Q: How does the starting minibinder sit on its target, a fibrinogen C-terminal domain-containing protein from Crassostrea gigas?

Target: MVFTGNDMLHRLTSLKPQELRVDMERFNGEKAYAVYSRFSVGDEASKYKLEVQGNSGNAGDSLDYNNNMKFSTRDQDNDRWDSSNCAVKYRSAGWFNDCYHANPNGEYADSEKTGGKYIYWYHWKNSVISLKSIQLMIRPRA

Starting design: DDVIKEFEKIMLESGFWIQLKKIEKKSKNRWIFYFTSLESGFVPMILEIIKDKKGKYKHYLKKDN

Modelled complex:
């Protein structure tokens, strides 16, 4: 939900260095955030490879598991799960390993639920509880 | 690419945390960037970028009503 697509993310992050910020909120009103001082998305030839570095904030680092992963869709399995397709199993798209510790493109729930298919950020509560909101943003670095 | 670089220069100067939603090219020298930001409380925003006859960029920021 940060951008219109991976080609645009590649253009933005290749033309000028970017930071990534992830803000999140539980249904009980509790909030947390994560920042990555380096964020980039590779070109189409790289399968839009994700790079993130320099984590800070109070939500923990749930993107490290997916760092340097290629982007997967239901039609294009580029994940590290040899026997199956993470995007198919979880009906989403993302930079999947086997599969992920954060699911910003996951299924939205209208109340706090538990499950790998929902929108969550594992390391914040060491669980797969669904979040009321998650917002991914970028900012050019000086 | 020139207008994307100009957009990023403007965003660098603002320090905003943004979500770019869409770019529309309205004419040869006029673009509309639709975005939201942490600083605006995630309300829809518009950055209009215009390239004048001398090749210089001007920009205008407003809410997307």
């Amino acid at each position: 939900m940060v951008f219109t697509g991976n080609d645009m993310l590649h253009r933005l992050t290749s033309l000028k260095p970017q930071e990534l910020r992830v803000d999140m909120e539980r249904f009980n009103g509790e909030k947390a955030y994560a920042v990555y001082s380096r964020f980039s998305v590779g070109d189409e030839a790289s399968k839009y490879k994700l790079e993130v570095q320099g984590n800070s904030g109070n939500a923990g680092d749930s993107l490290d598991y997916n760092n340097n992963m290629k982007f997967s869709t239901r039609d294009q399995d580029n994940d590290r799960w040899d026997s199956s397709n993470c995007a198919v199993k979880y009906r989403s798209a993302g930079w999947f390993n086997d599969c992920y510790h954060a699911n910003p493109n996951g299924e939205y729930a209208d109340s706090e639920k538990t499950g790998g298919k929902y929108i969550y950020w594992y390391h914040w509560k060491n669980s797969v509880i669904s979040l009321k909101s998650i917002q991914l943003m970028i900012r050019p670095r000086a | 690419d020139d207008v994307i670089k100009e957009f990023e220069k403007i965003m660098l100067e603002s320090g905003f945390w943004i979500q770019l939603k869409k770019i529309e090219k309205k004419s040869k020298n006029r673009w509309i960037f639709y975005f939201t930001s942490l600083e605006s409380g995630f309300v829809p925003m518009i950055l209009e970028i215009i390239k004048d006859k001398k090749g210089k960029y001007k920009h205008y920021l407003k809410k997307d009503n």

A: The binder's first helix lies against target Leu12, Leu15, Lys16 and Pro140. Its first strand pairs with a target strand, through a backbone hydrogen bond from binder Ile18 to target Ile138. Just before that, binder Trp17 reaches from a loop across target Glu19 to Arg21 and Met137 to Arg139. These structures and all effects on binding are computed, so they are plausible estimates rather than measurements.

Q: What comes of mutating the binder with Phe16Leu + Leu38Lys?

A: Predicted binding is improved, and this becomes the working design. Leu38 rests against target Arg21. Lysine keeps that contact, reaches target Met137 and forms a salt bridge with target Asp23, which may outweigh repulsion from the arginine. Position 16 hardly meets the target either way, so lysine is the likelier cause, though the step does not separate them.

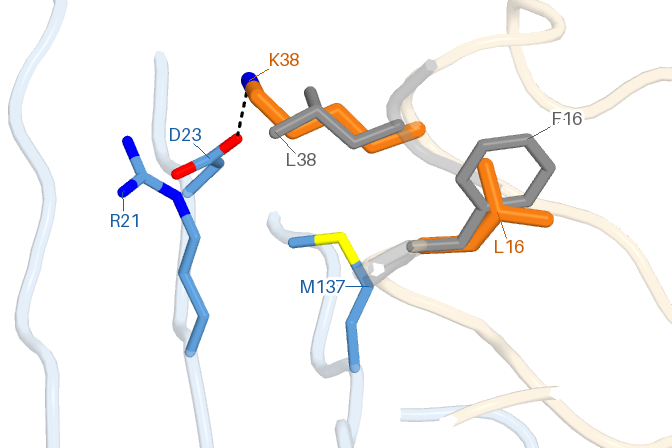
Leu38Lys and Phe16Leu with target Arg21, Asp23 and Met137; old side chains are gray, new ones orange and target residues blue. The close-ups each come from a single predicted structure, whose polar contacts are dashed; the text goes by what most predictions agree on, which may be fewer bonds.

Q: And Gly15His + Lys21Met?

A: They reduce predicted binding and are dropped. Position 15 only grazes target Arg139 before and after, while Met21 gains contact with target Val2. Elsewhere, binder Phe7 leaves target Leu12. The contacts explain little, though the loop may need glycine's flexibility.

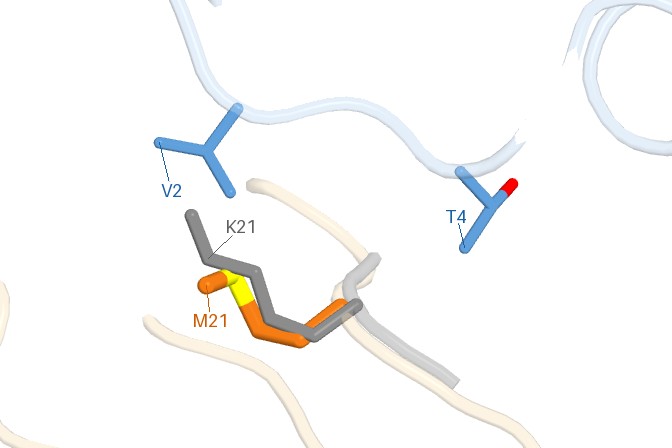
Lys21Met with target Val2 and Thr4.

Q: What about Ile18Leu + Gln19Leu + Ile23Met, in the first strand?

A: Predicted binding is greatly reduced, and the binder can no longer be placed reliably. In the working design, Gln19 hydrogen-bonds to target Gln135 and the backbone of target Leu136. A leucine side chain cannot do that, but changes at the strand-pairing Ile18 and at Ile23, which touches target Met8, may contribute too.

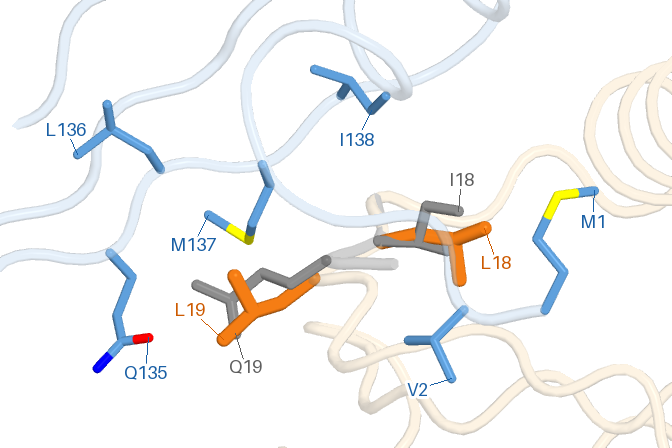
Gln19Leu and Ile18Leu with target Met1, Val2 and Gln135 to Ile138.

Q: How does Glu8Val + Leu12Tyr + Leu20Tyr fare?

A: This step improves predicted binding, and all three join the working design. Val8 gives up glutamate's hydrogen bond to target Gln18 but adds target Pro140 to its contacts with target Leu12 and Lys16. Tyr12 stays on that proline and trades target Ala142 for Lys16 and Arg141. Tyr20 still covers target Met8 and Leu12, although binder Ile23 loses the methionine. Fuller packing around the proline is a plausible explanation.

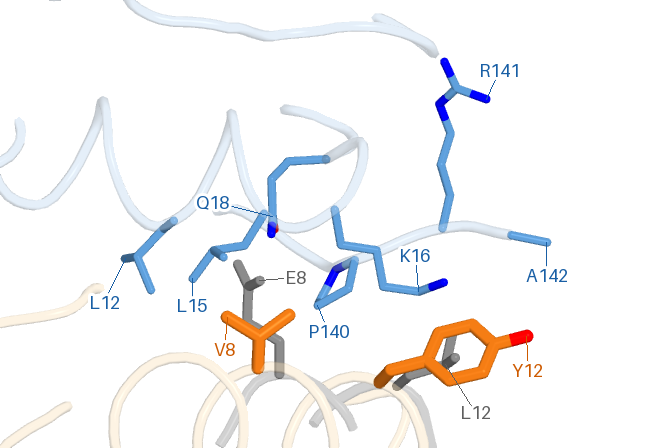
Glu8Val and Leu12Tyr with target Leu12, Lys16, Gln18 and Pro140 to Ala142.

Q: What does Asp1Trp + Tyr12Phe + Lys21Ile do?

A: It sharply reduces predicted binding. Trp1 lies against target Arg11 and Leu15 but forfeits aspartate's salt bridge to the arginine. Phe12 retains tyrosine's neighbors, and Ile21 keeps a backbone hydrogen bond to target Thr4. Binder Gln19 also loses its bond to target Leu136. Lost polar interactions may be responsible, but no single mutation can be blamed.

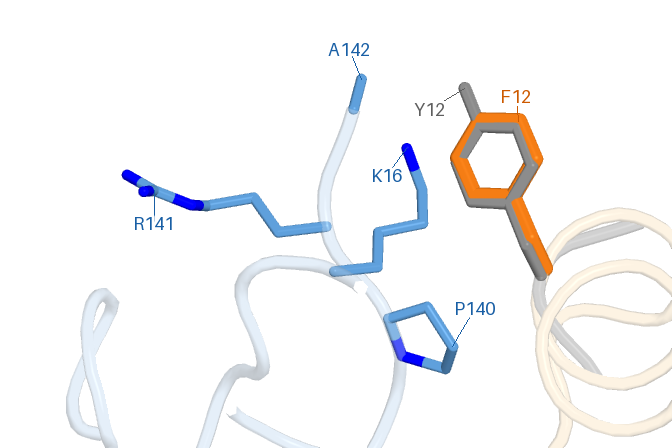
Tyr12Phe with target Lys16, Pro140, Arg141 and Ala142.

Q: And Ile4Phe + Trp17Gln?

A: Predicted binding is much reduced. Of the broad target patch under tryptophan, glutamine reaches only Met137 and Arg139, probably because it lacks the large, flat ring. Phe4 also covers less, keeping target Arg11 but losing target Met8 and Leu15.

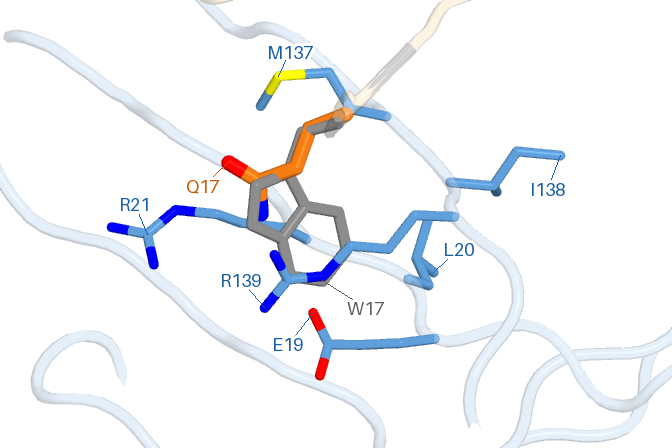
Trp17Gln with target Glu19 to Arg21 and Met137 to Arg139.

Q: What happens with Lys5Ser + Lys21His?

A: Predicted binding is essentially unchanged, so the working design stays. Ser5 scarcely reaches target Leu15, where lysine packs, and His21 loses the backbone bond to target Thr4. The salt bridge from binder Asp1 to target Arg11 also disappears, suggesting that none of these contacts is indispensable.

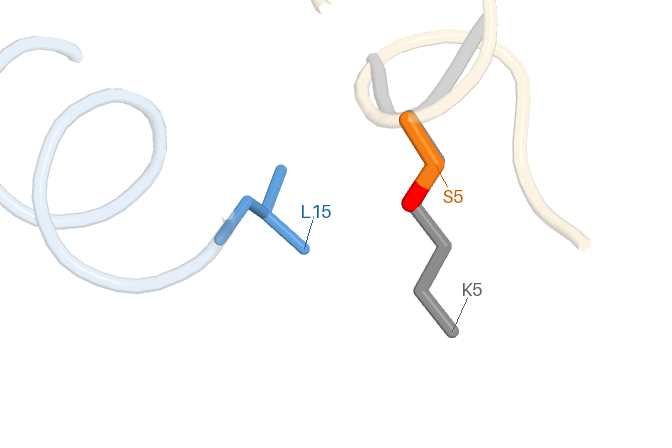
Lys5Ser with target Leu15.

Q: How about Lys5Asn + Met11Gln?

A: That pair reduces predicted binding. Gln11 stays against target Pro140 and even adds a hydrogen bond to the backbone of target Ile138, but binder Val8 loses the proline and Asn5 only brushes target Leu15. Since serine seems tolerated at position 5, the cost may lie in putting a polar amide where methionine offers nonpolar packing.

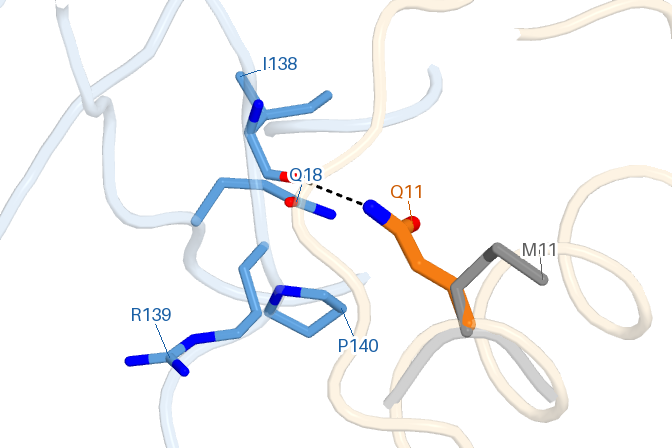
Met11Gln with target Gln18 and Ile138 to Pro140.

Q: What is the effect of Phe7Leu + Phe42Ile?

A: Predicted binding is reduced. Leu7 largely loses phenylalanine's contact with target Leu12, and Ile42 has no lasting contact where Phe42 meets target Gln135 and Met137. Binder Gln19 also loses part of its hold. The smaller side chains apparently lack the reach of the rings.

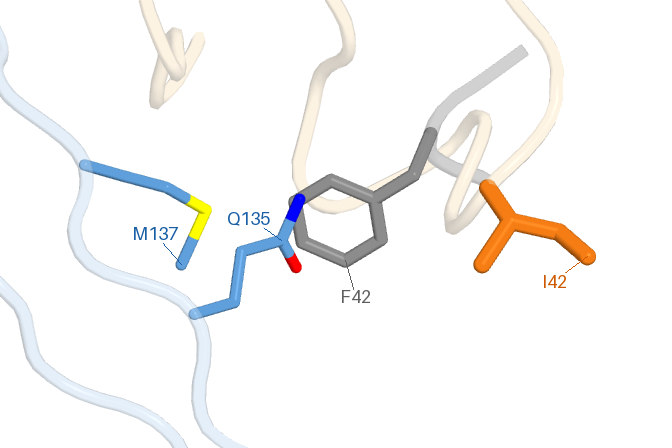
Phe42Ile with target Gln135 and Met137.

Q: And Tyr12Gly + Lys21Phe + Lys38Asn?

A: Here predicted binding is greatly reduced. Glycine removes the ring lying against target Lys16, Pro140 and Arg141, and may loosen the helix. Asn38 keeps target Met137 but loses target Arg21 and the salt bridge to target Asp23. Phe21 gains target Met8 and Leu12, seemingly too little to compensate.

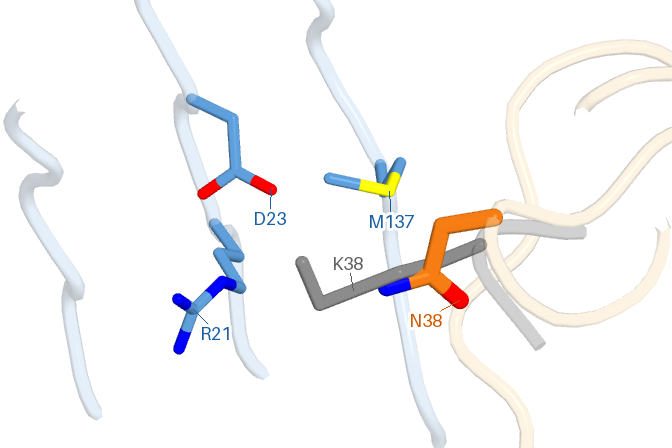
Lys38Asn with target Arg21, Asp23 and Met137.

Q: What follows from Trp17Glu + Ile18Val + Gln19His?

A: Predicted binding is severely reduced, with no trustworthy bound arrangement from which to read new contacts. The step alters the tryptophan patch, the paired strand and glutamine's hydrogen bonds together, which likely undermines the center of the interface.

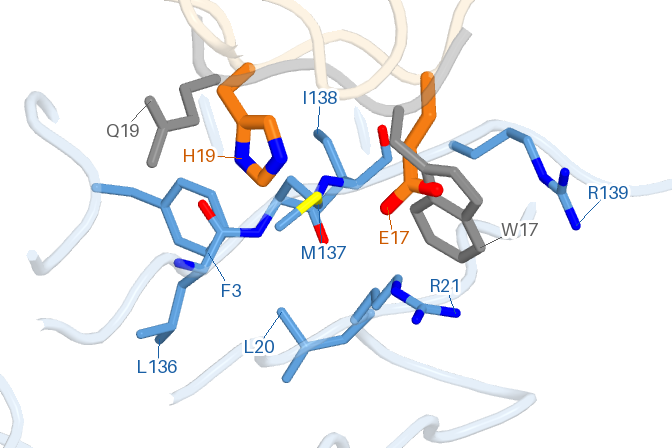
Trp17Glu and Gln19His, overlaid on the working design's pose, with target Phe3, Leu20, Arg21 and Leu136 to Arg139.

Q: How does Tyr12Ala + Leu16Pro turn out?

A: It reduces predicted binding by a wide margin. Ala12 still touches target Lys16 and Pro140 but not Arg141, and binder Lys38 comes off target Arg21. Pro16, like leucine, hardly touches the target. Both the missing ring and a stiffer backbone just before binder Trp17 could matter.

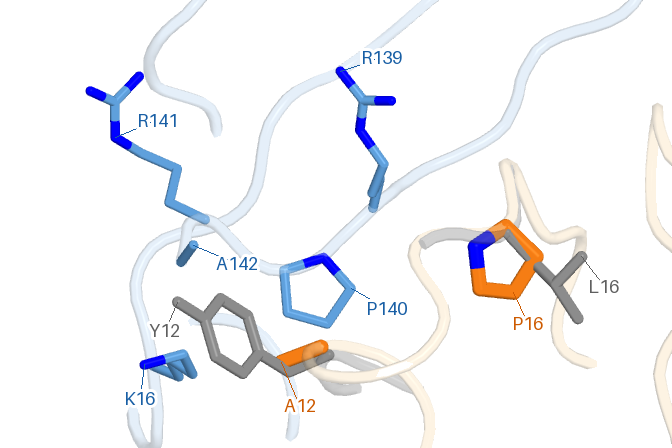
Tyr12Ala and Leu16Pro with target Lys16 and Arg139 to Ala142.

Q: Val8Glu + Tyr12Leu + Lys38Leu restores three starting residues. What results?

A: Predicted binding is reduced. Glu8 hydrogen-bonds to target Gln18 and the backbone of target Lys16 but leaves target Pro140. Binder Leu12 misses target Lys16 and Arg141, and Leu38 cannot pair with target Asp23. The added hydrogen bonds appear to be worth less than the lost packing and salt bridge.

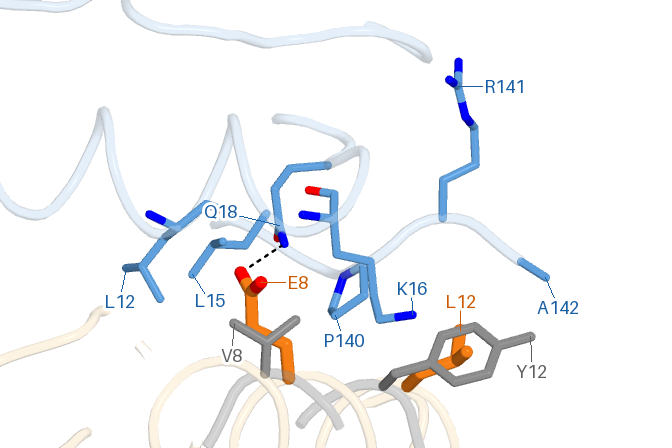
Val8Glu and Tyr12Leu with target Leu12, Lys16, Gln18 and Pro140 to Ala142.

Q: What about Tyr12Phe + Phe42Val?

A: They leave predicted binding greatly reduced. Phe12 keeps tyrosine's contacts and adds target Ala142, but Val42 falls away from target Gln135 and Met137, and binder Gln19 loses both hydrogen bonds and its packing. Both steps that replace Phe42 disturb Gln19, so the ring may support it. A role for tyrosine's hydroxyl remains possible.

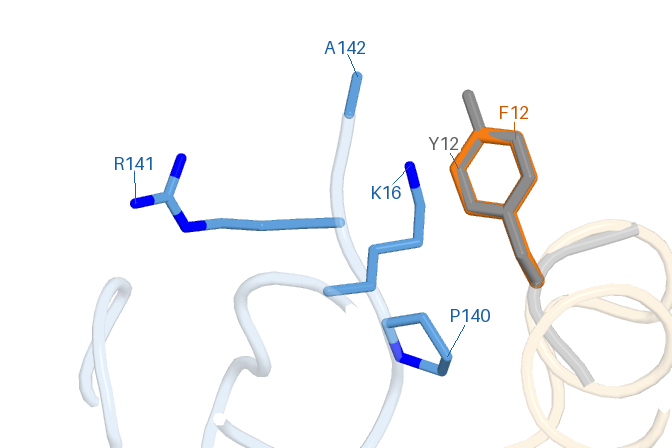
Tyr12Phe with target Lys16 and Pro140 to Ala142.

Q: And Asp1Phe + Ile18Pro?

A: Predicted binding is sharply reduced, and no dependable placement emerges. Proline lacks a backbone amide hydrogen and fits strands poorly, so it probably breaks the pairing with target Ile138. Phe1 also removes the charge that pairs with target Arg11.

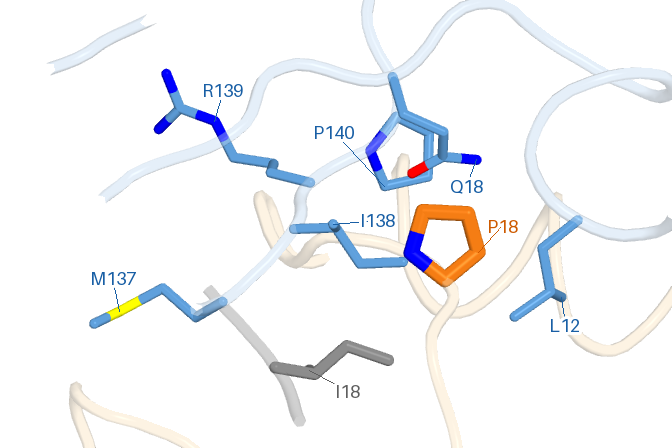
Ile18Pro, overlaid on the working design's pose, with target Leu12, Gln18 and Met137 to Pro140.

Q: What does Lys5Glu + Ile18Leu give?

A: It gives reduced predicted binding. Leu18 preserves the backbone bond to target Ile138, while Glu5 mostly loses target Leu15. Isoleucine's beta-branching may suit the strand better, or the charge reversal may be costly; the contacts do not settle it.

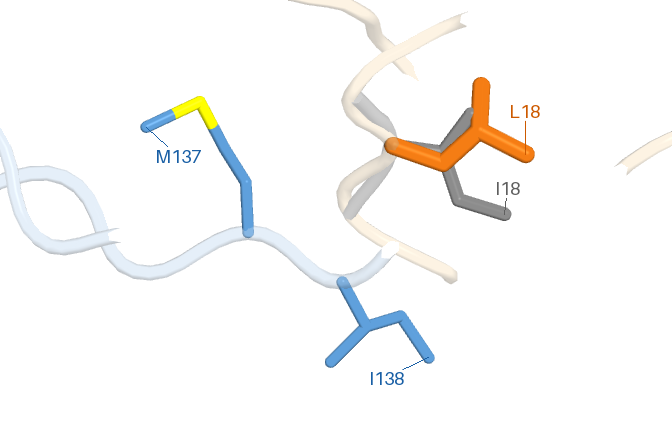
Ile18Leu with target Met137 and Ile138.

Q: Which design is best overall?

A: It is the working design carrying Glu8Val + Leu12Tyr + Phe16Leu + Leu20Tyr + Leu38Lys, with a confidently modelled interface and improved predicted binding over the start.

Its sequence: DDVIKEFVKIMYESGLWIQYKKIEKKSKNRWIFYFTSKESGFVPMILEIIKDKKGKYKHYLKKDN

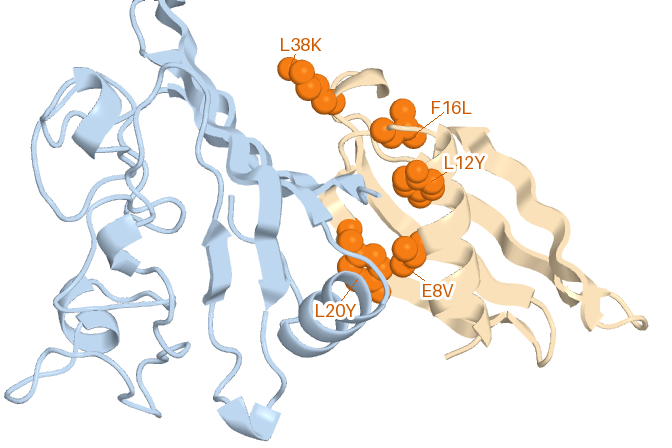
The final complex, with the target pale blue, the binder pale orange and side chains that differ from the start as orange spheres.

Q: What does this target want from a binder?

A: The predictions favor a binder centered on the large ring of Trp17, a strand-forming Ile18 paired with target Ile138, and a hydrogen-bonding Gln19, with aromatic Phe42 alongside. Around target Pro140 they favor nonpolar Val8 and Met11 with Tyr12. Binder Ile4, Phe7 and Tyr20 cover the hydrophobic face of the target helix, and Lys38 supplies a positive charge for target Asp23.

Because the mutations come in groups, these individual roles are inferences. Binder positions 5 and 21 seem to allow some variation. The predictions argue against shrinking the rings at 12, 17 and 42, putting proline in or just before the paired strand, and trading nonpolar packing at 8 and 11 for extra hydrogen bonds.